Biochemist: What is the target, and where does the binder sit?

Structural biologist: It is a CspA-family cold shock protein from Pseudonocardiaceae. The binder, a nanobody, is modelled against its N-terminal stretch, a second loop and neighbouring strands. All structures here are computed, and every verdict on binding is a prediction from them, not a measurement.

Biochemist: The target sequence is: MDHMATANERVHRGKVLQWNEEDGWGIIESPTIDSPIWTHFSTIDPADPNTSPGGYRRLRVNEAVDVTVERAEQDGYHWRATWVKGAQETAS

The starting nanobody, numbered sequentially along its chain, is: QVQLQESGGGLVQAGGSLRLSCAVSGITVSDVITYWYRQAPGKQRELVAIIYKDGSTEYADSAKGRFTISRDNTKNTVYLQMDNLKPEDTAVYYCNALTEEYRYWGQGTQVTVSS

Here is the predicted structure of the unmutated complex.
């Protein structure tokens, strides 16, 4: 059945705990999510200005982020990011 | 209750133009970041354009020079003007609004570009 509409997604505030730049994944924690969130670089919003020297999208340890998640079993983690973006900065 | 409704899609010949509309209710478009995404069958959804709260814009490389995102605060509507359309622009186009608590999606509008 191919009627899956895009569902509205709750946005959680989180913080990047780990980021493996070579493999393009990391871990986010959020006070509103009960365990760490496994995050792949492919879920980083394309408009996020942060990239590695090789042009790959990345997150930085301790960076504040906004993230949406799904319940999923991934490498021993119980949450997987579906979208992540660095926390919004106000333009001056 | 927040709702986003896309319109303006359809069938157009290559080289033609379409304007998509994203009518928004339940929130004020100048208070949120609004995105246009597209998804062709069998492909990942990709960013097309962004309009920020202050009205500044950004574009994916595939859209630069051909597509323009804009906003009419009086009508609470965001637009995507698409010029010089190509068959590879064929996709379902979605608008998305980012608030502090949710990302909201419309249902999408089909754009089909024939040669």
């Amino acid at each position: 059945m191919d009627h899956m509409a895009t569902a509205n997604e709750r946005v959680h505030r989180g913080k990047v705990l780990q980021w493996n730049e070579e493999d393009g994944w990391g871990i986010i924690e959020s006070p509103t999510i009960d365990s760490p969130i496994w995050t792949h670089f492919s879920t980083i919003d394309p408009a996020d200005p942060n990239t590695s020297p090789g042009g790959y999208r990345r997150l930085r340890v301790n960076e504040a982020v906004d993230v949406t998640v799904e319940r999923a079993e991934q490498d021993g983690y119980h949450w997987r990011a579906t979208w992540v973006k660095g926390a919004q900065e106000t333009a001056s | 209750q927040v709702q986003l409704q896309e319109s303006g899609g359809g069938l157009v010949q290559a080289g033609g133009s379409l304007r998509l509309s994203c009518a928004v209710s339940g929130i004020t478009v100048s208070d949120v970041i609004t995105y246009w995404y597209r998804q062709a069958p069998g492909k990942q959804r990709e960013l097309v354009a962004i309009i920020y709260k202050d009205g500044s814009t950004e574009y994916a490389d595939s859209a630069k020079g051909r597509f323009t995102i804009s906003r009419d605060n009086t009508k609470n509507t965001v637009y995507l003007q698409m010029d010089n359309l190509k068959p590879e622009d064929t996709a379902v186009y979605y608008c998305n609004a980012l608030t502090e608590e949710y990302r909201y999606w419309g249902q999408g509008t089909q754009v089909t570009v024939s040669s």

In the binder's CDR3, Y102 lies against target E9 and R10. Does Y102->F do anything to binding at all?

Structural biologist: Not really, it's predicted to be neutral, so the baseline, our best design so far, stays. F keeps both contacts, suggesting the hydroxyl contributes little.

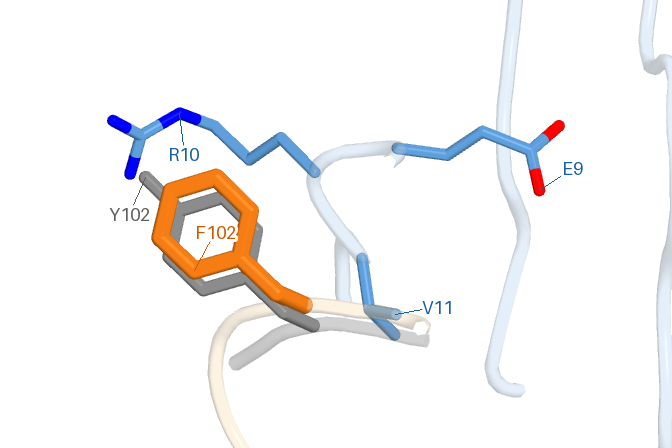
Y102->F beside target E9, R10 and V11, with the old side chain gray, the new one orange and target residues blue. In every panel, a dashed line is a polar contact in that particular model; the text goes by what most predictions agree on, which may be fewer bonds.

Biochemist: Y35 in CDR1 rests on target D45. How does Y35->T affect the thermodynamic favourability of binding?

Structural biologist: It goes down in the prediction. The mutant has no reliable pose, so I can only infer that threonine is too short to replace the ring.

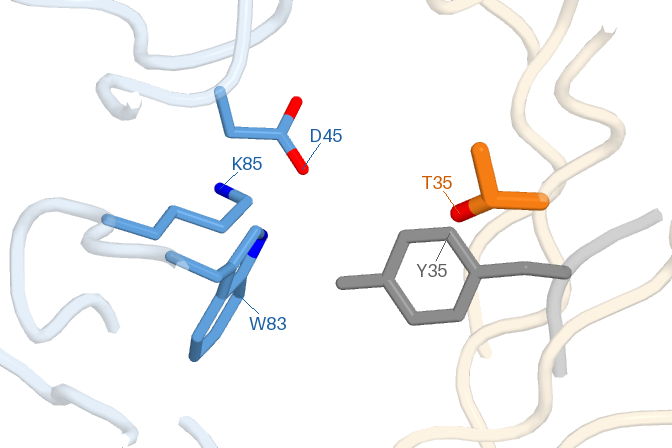
Y35->T with target D45, W83 and K85.

Biochemist: L98 in CDR3 contacts target W83. Is L98->R something I'd regret ordering?

Structural biologist: Probably; predicted binding gets worse. Its placement is uncertain, but swapping a compact hydrophobic side chain for a long, charged one may spoil the fit against the indole.

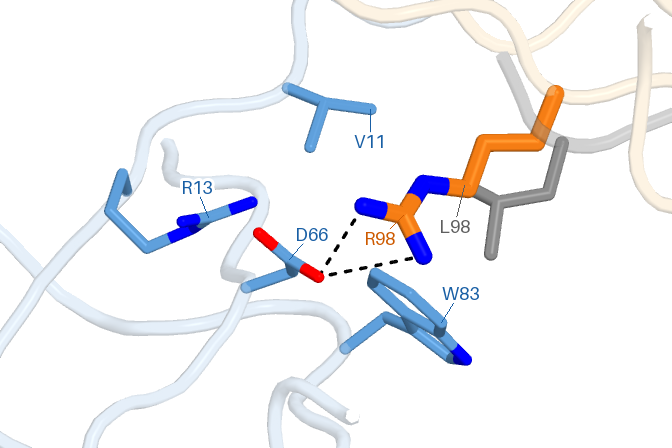
L98->R with target V11, R13, D66 and W83.

Biochemist: Back to binder Y35, on target D45. Does Y35->V weaken or strengthen the association?

Structural biologist: It weakens the modelled association, and no dependable pose emerges. Valine is shaped like threonine but nonpolar, so lost reach seems a likelier shared problem than polarity.

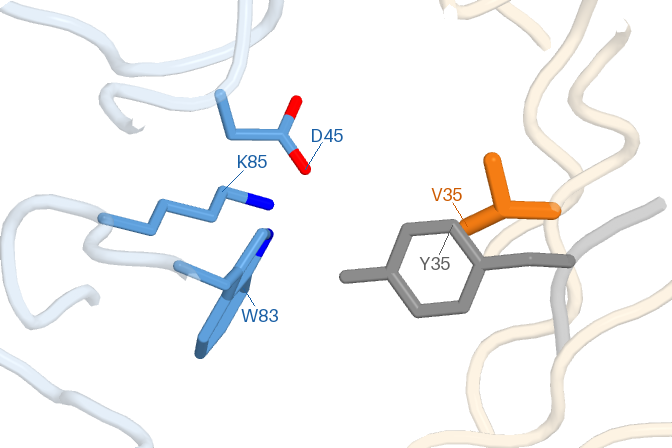
Y35->V with target D45, W83 and K85.

Biochemist: E58 in CDR2 only grazes target A47. Does E58->W do anything to binding?

Structural biologist: Yes, it's predicted to strengthen it, and this mutant becomes the baseline. W58 lies against target P46 and A47, whose nonpolar surfaces probably suit an indole better than a carboxylate. Elsewhere, binder Y52 gains a hydrogen bond to target D45 and binder Y94 meets target M4, while binder R103 loses its salt bridge with target E9.

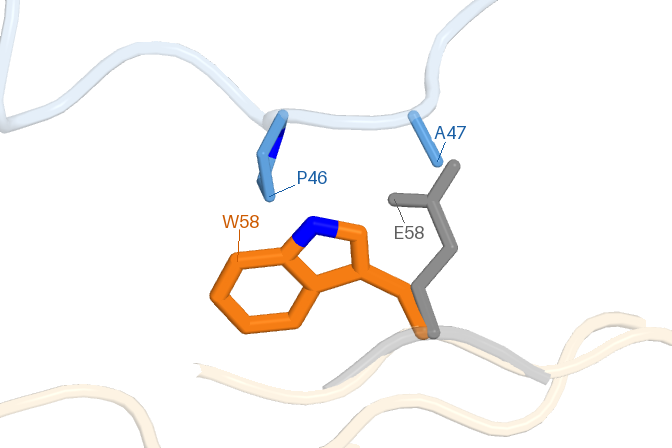
E58->W with target P46 and A47, the old binder laid onto the new pose.

Biochemist: E100 in CDR3 has only glancing contact with target V11. How does E100->K affect the favourability of binding?

Structural biologist: It goes up greatly in the prediction, and K100 joins W58 in the baseline. Lysine also just brushes target V11, so contacts don't explain the gain. The target is acidic overall, which makes longer-range electrostatics one possibility.

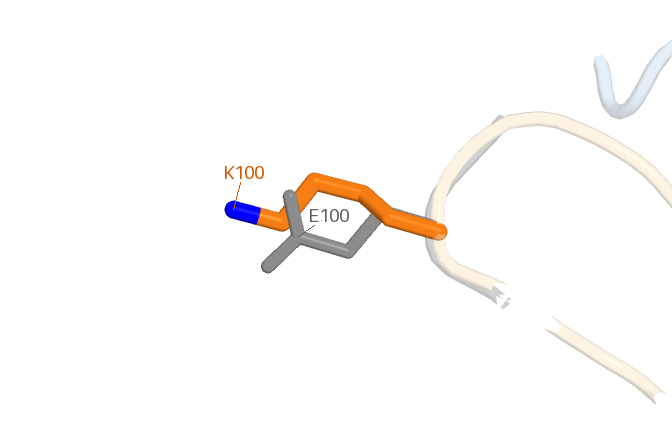
E100->K, with no target residue close enough to be drawn.

Biochemist: Y52 in CDR2 now hydrogen-bonds to target D45 and sits against both D45 and A47. Would I regret ordering Y52->E?

Structural biologist: No, it improves predicted binding, and E52 is carried forward too. Yet the hydrogen bond goes, E52 merely skims target A47 and K85, and binder Y35 loses some packing against target W83. The contacts offer no clear explanation; perhaps a smaller, acidic residue is more comfortable near that lysine.

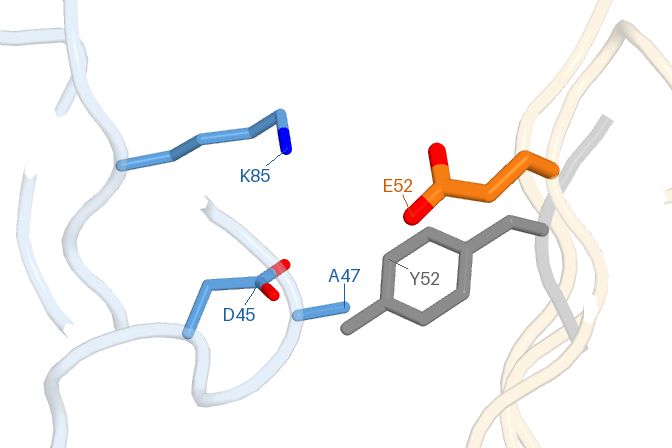
Y52->E with target D45, A47 and K85.

Biochemist: In this baseline, binder Y35 rests on target D45 and hydrogen-bonds to it and to target W83. Does Y35->G weaken or strengthen the association?

Structural biologist: It's predicted to weaken it severely, leaving no trustworthy pose. Glycine removes both ring and hydroxyl, presumably sacrificing all those interactions, and may also loosen the backbone.

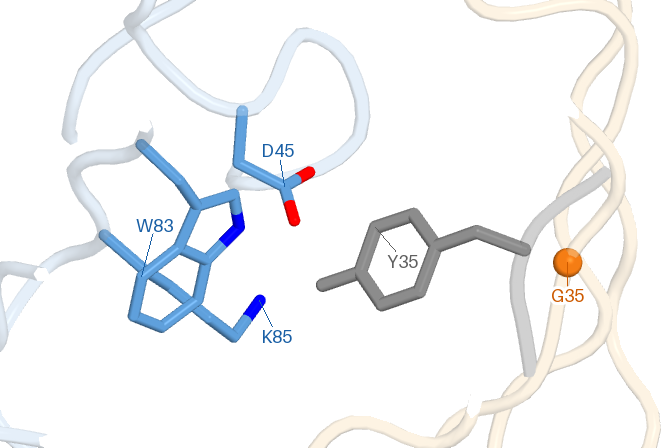
Y35->G with target D45, W83 and K85, the mutant laid onto the earlier design's pose.

Biochemist: Y104 in CDR3 leans on target N8. Does Y104->F change binding at all?

Structural biologist: Not really, it's computed as neutral, so Y104 stays. F keeps that contact, suggesting the ring is enough. Binder R45 gains packing and a hydrogen bond to the backbone at target A5, and binder Y94 meets target T6, without evident benefit.

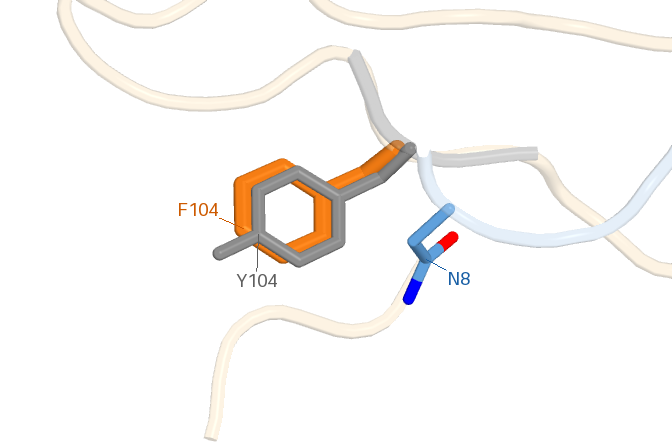
Y104->F with target N8.

Biochemist: Binder E52 lightly touches target A47 and K85. What does E52->D do to the favourability of binding?

Structural biologist: It is essentially unaffected in the model, and E52 stays. The shorter aspartate makes no stable target contact, which argues against a specific salt bridge being behind glutamate's earlier gain.

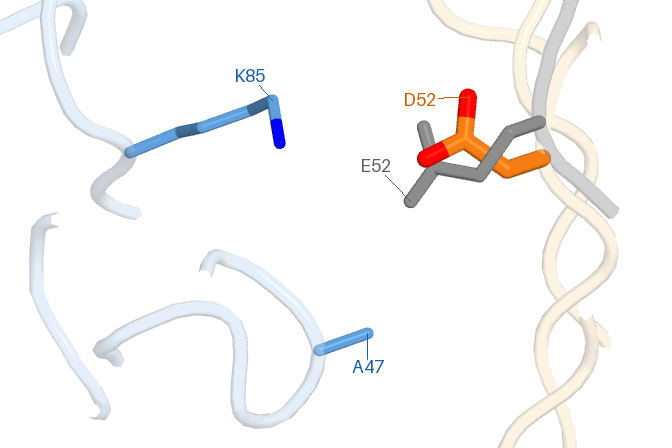
E52->D with target A47 and K85.

Biochemist: T99 in CDR3 just brushes target V11. Is T99->G an order I'd regret?

Structural biologist: Not really; expected binding is about unchanged, as is the baseline. Glycine has no lasting contact with the target, so threonine's light touch probably matters little.

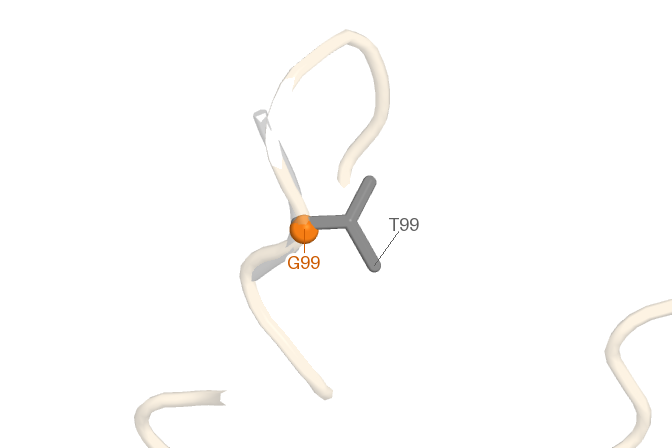
T99->G, with no target residue near enough to be drawn.

Biochemist: R103 in CDR3 makes a backbone-to-backbone hydrogen bond with target E9 and lies across target T68 and W83. Does R103->I weaken or strengthen the association?

Structural biologist: It weakens it sharply in the prediction. Isoleucine keeps the same hydrogen bond and packing partners, so the contacts don't account for this. Arginine's reach or its charge near target E9 may matter, even without a salt bridge.

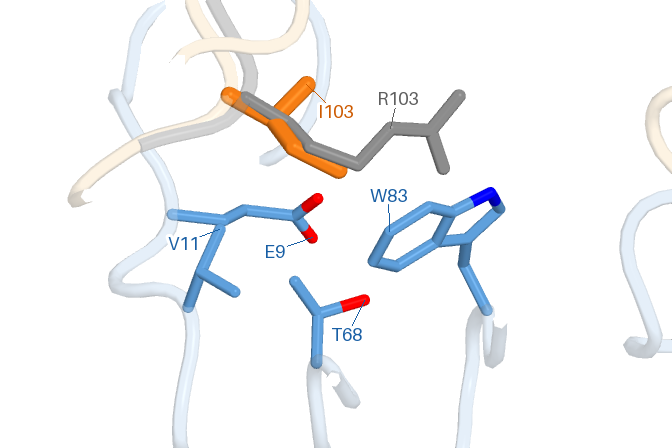
R103->I with target E9, V11, T68 and W83.

Biochemist: Binder Y102 still lies against target E9 and R10. Does Y102->W do anything to binding?

Structural biologist: Not really, the prediction is neutral, and the baseline keeps tyrosine. W holds both contacts and also reaches target N8. Together with phenylalanine, this suggests that any of these aromatic rings will serve.

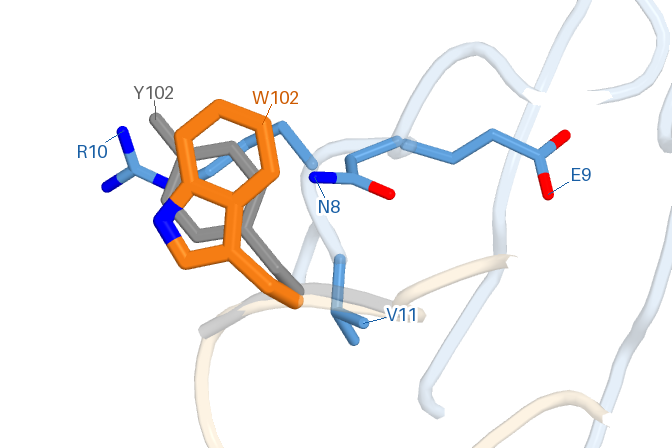
Y102->W with target N8, E9, R10 and V11.

Biochemist: And Y102->R, replacing that same ring on target E9 and R10? How is the favourability of binding affected?

Structural biologist: It goes down steeply in the prediction, and the binder can't be placed with confidence. Losing the ring and putting a positive charge beside target R10 could both contribute.

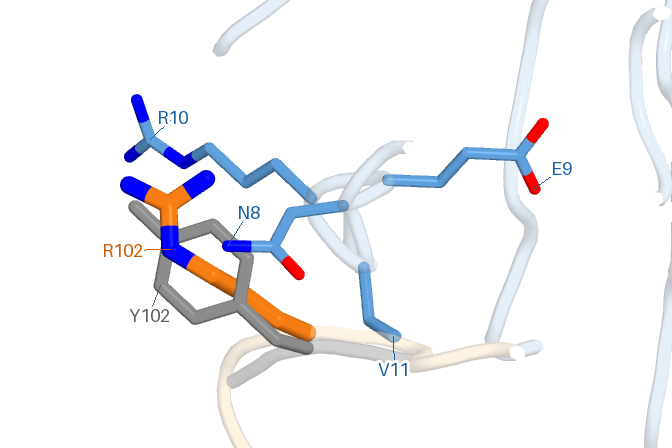
Y102->R with target N8, E9, R10 and V11.

Biochemist: Returning to binder R103, with its backbone bond to target E9 and its side chain over T68 and W83, would I regret ordering R103->V?

Structural biologist: Probably; computed binding gets much worse. There is no reliable pose to inspect, but valine, like isoleucine, is branched and uncharged, and lacks the length that arginine seems to put to use here.

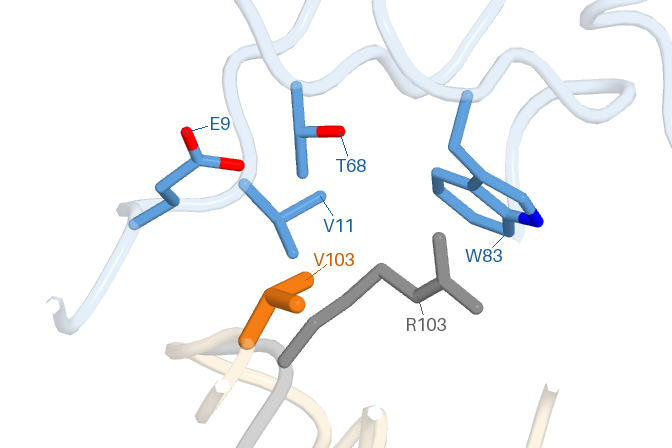
R103->V with target E9, V11, T68 and W83.

Biochemist: Binder W58 covers target P46 and A47. Does W58->D weaken or strengthen the association?

Structural biologist: It weakens it in the model. Aspartate finds no consistent target contact, and binder Y35 loses its hydrogen bond to target W83. Both acids tried here fare worse than tryptophan, suggesting this patch prefers a broad nonpolar partner.

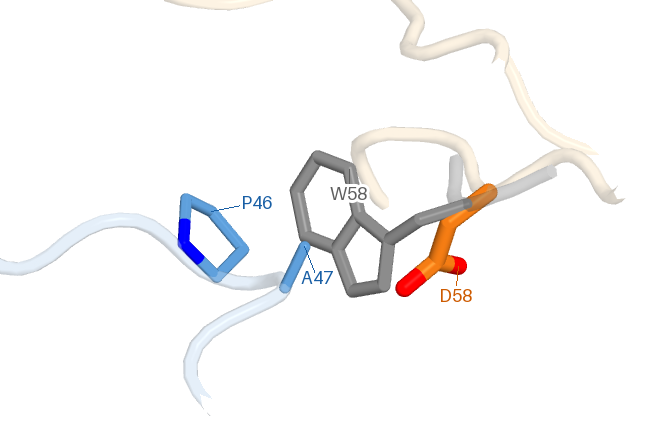
W58->D with target P46 and A47.

Biochemist: E101 in CDR3 hydrogen-bonds to target V11, backbone to backbone. Does E101->Y do anything to binding?

Structural biologist: Not really, it's predicted to be neutral, so E101 stays. Tyrosine makes the same bond, and because that uses main-chain atoms, the side chain probably matters little.

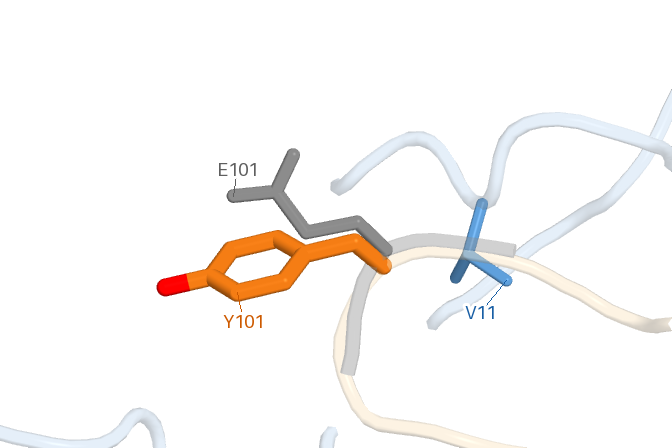
E101->Y with target V11.

Biochemist: Which design comes out best overall?

Structural biologist: The one carrying E58->W, E100->K and Y52->E. It is predicted to bind far better than the start, with moderate confidence in the modelled interface. Its sequence is: QVQLQESGGGLVQAGGSLRLSCAVSGITVSDVITYWYRQAPGKQRELVAIIEKDGSTWYADSAKGRFTISRDNTKNTVYLQMDNLKPEDTAVYYCNALTKEYRYWGQGTQVTVSS

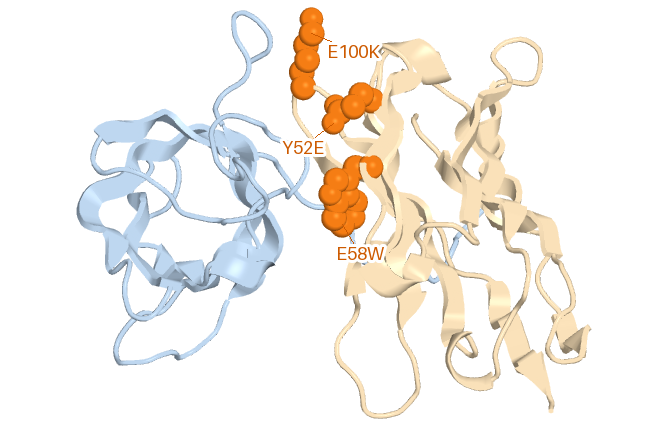
The whole final complex, with the target pale blue, the binder pale orange and side chains that differ from the start as orange spheres.

Biochemist: So what does this target want from a binder?

Structural biologist: The predictions favour a CDR3 running along the target's N-terminal stretch, with binder positions 101 and 103 bonding to the backbones of target V11 and E9. They favour aromatic rings at binder 102 and 104, arginine at 103 over target T68 and W83, and leucine at 98 against that same tryptophan. Binder W105 adds hydrogen bonds to target N8 and E9, though no mutation tests it.

At the second loop, they favour binder Y35 bridging target D45 and W83, and a broad ring at binder 58 over target P46 and A47, with binder L47 and I50 also meeting the proline. At the binder's edges, lysine beats glutamate at 100 and an acid beats tyrosine at 52, for uncertain reasons. The binder changes they argue against are small residues at 35, acids at 58, arginine at 98 or 102, and branched hydrophobic residues at 103.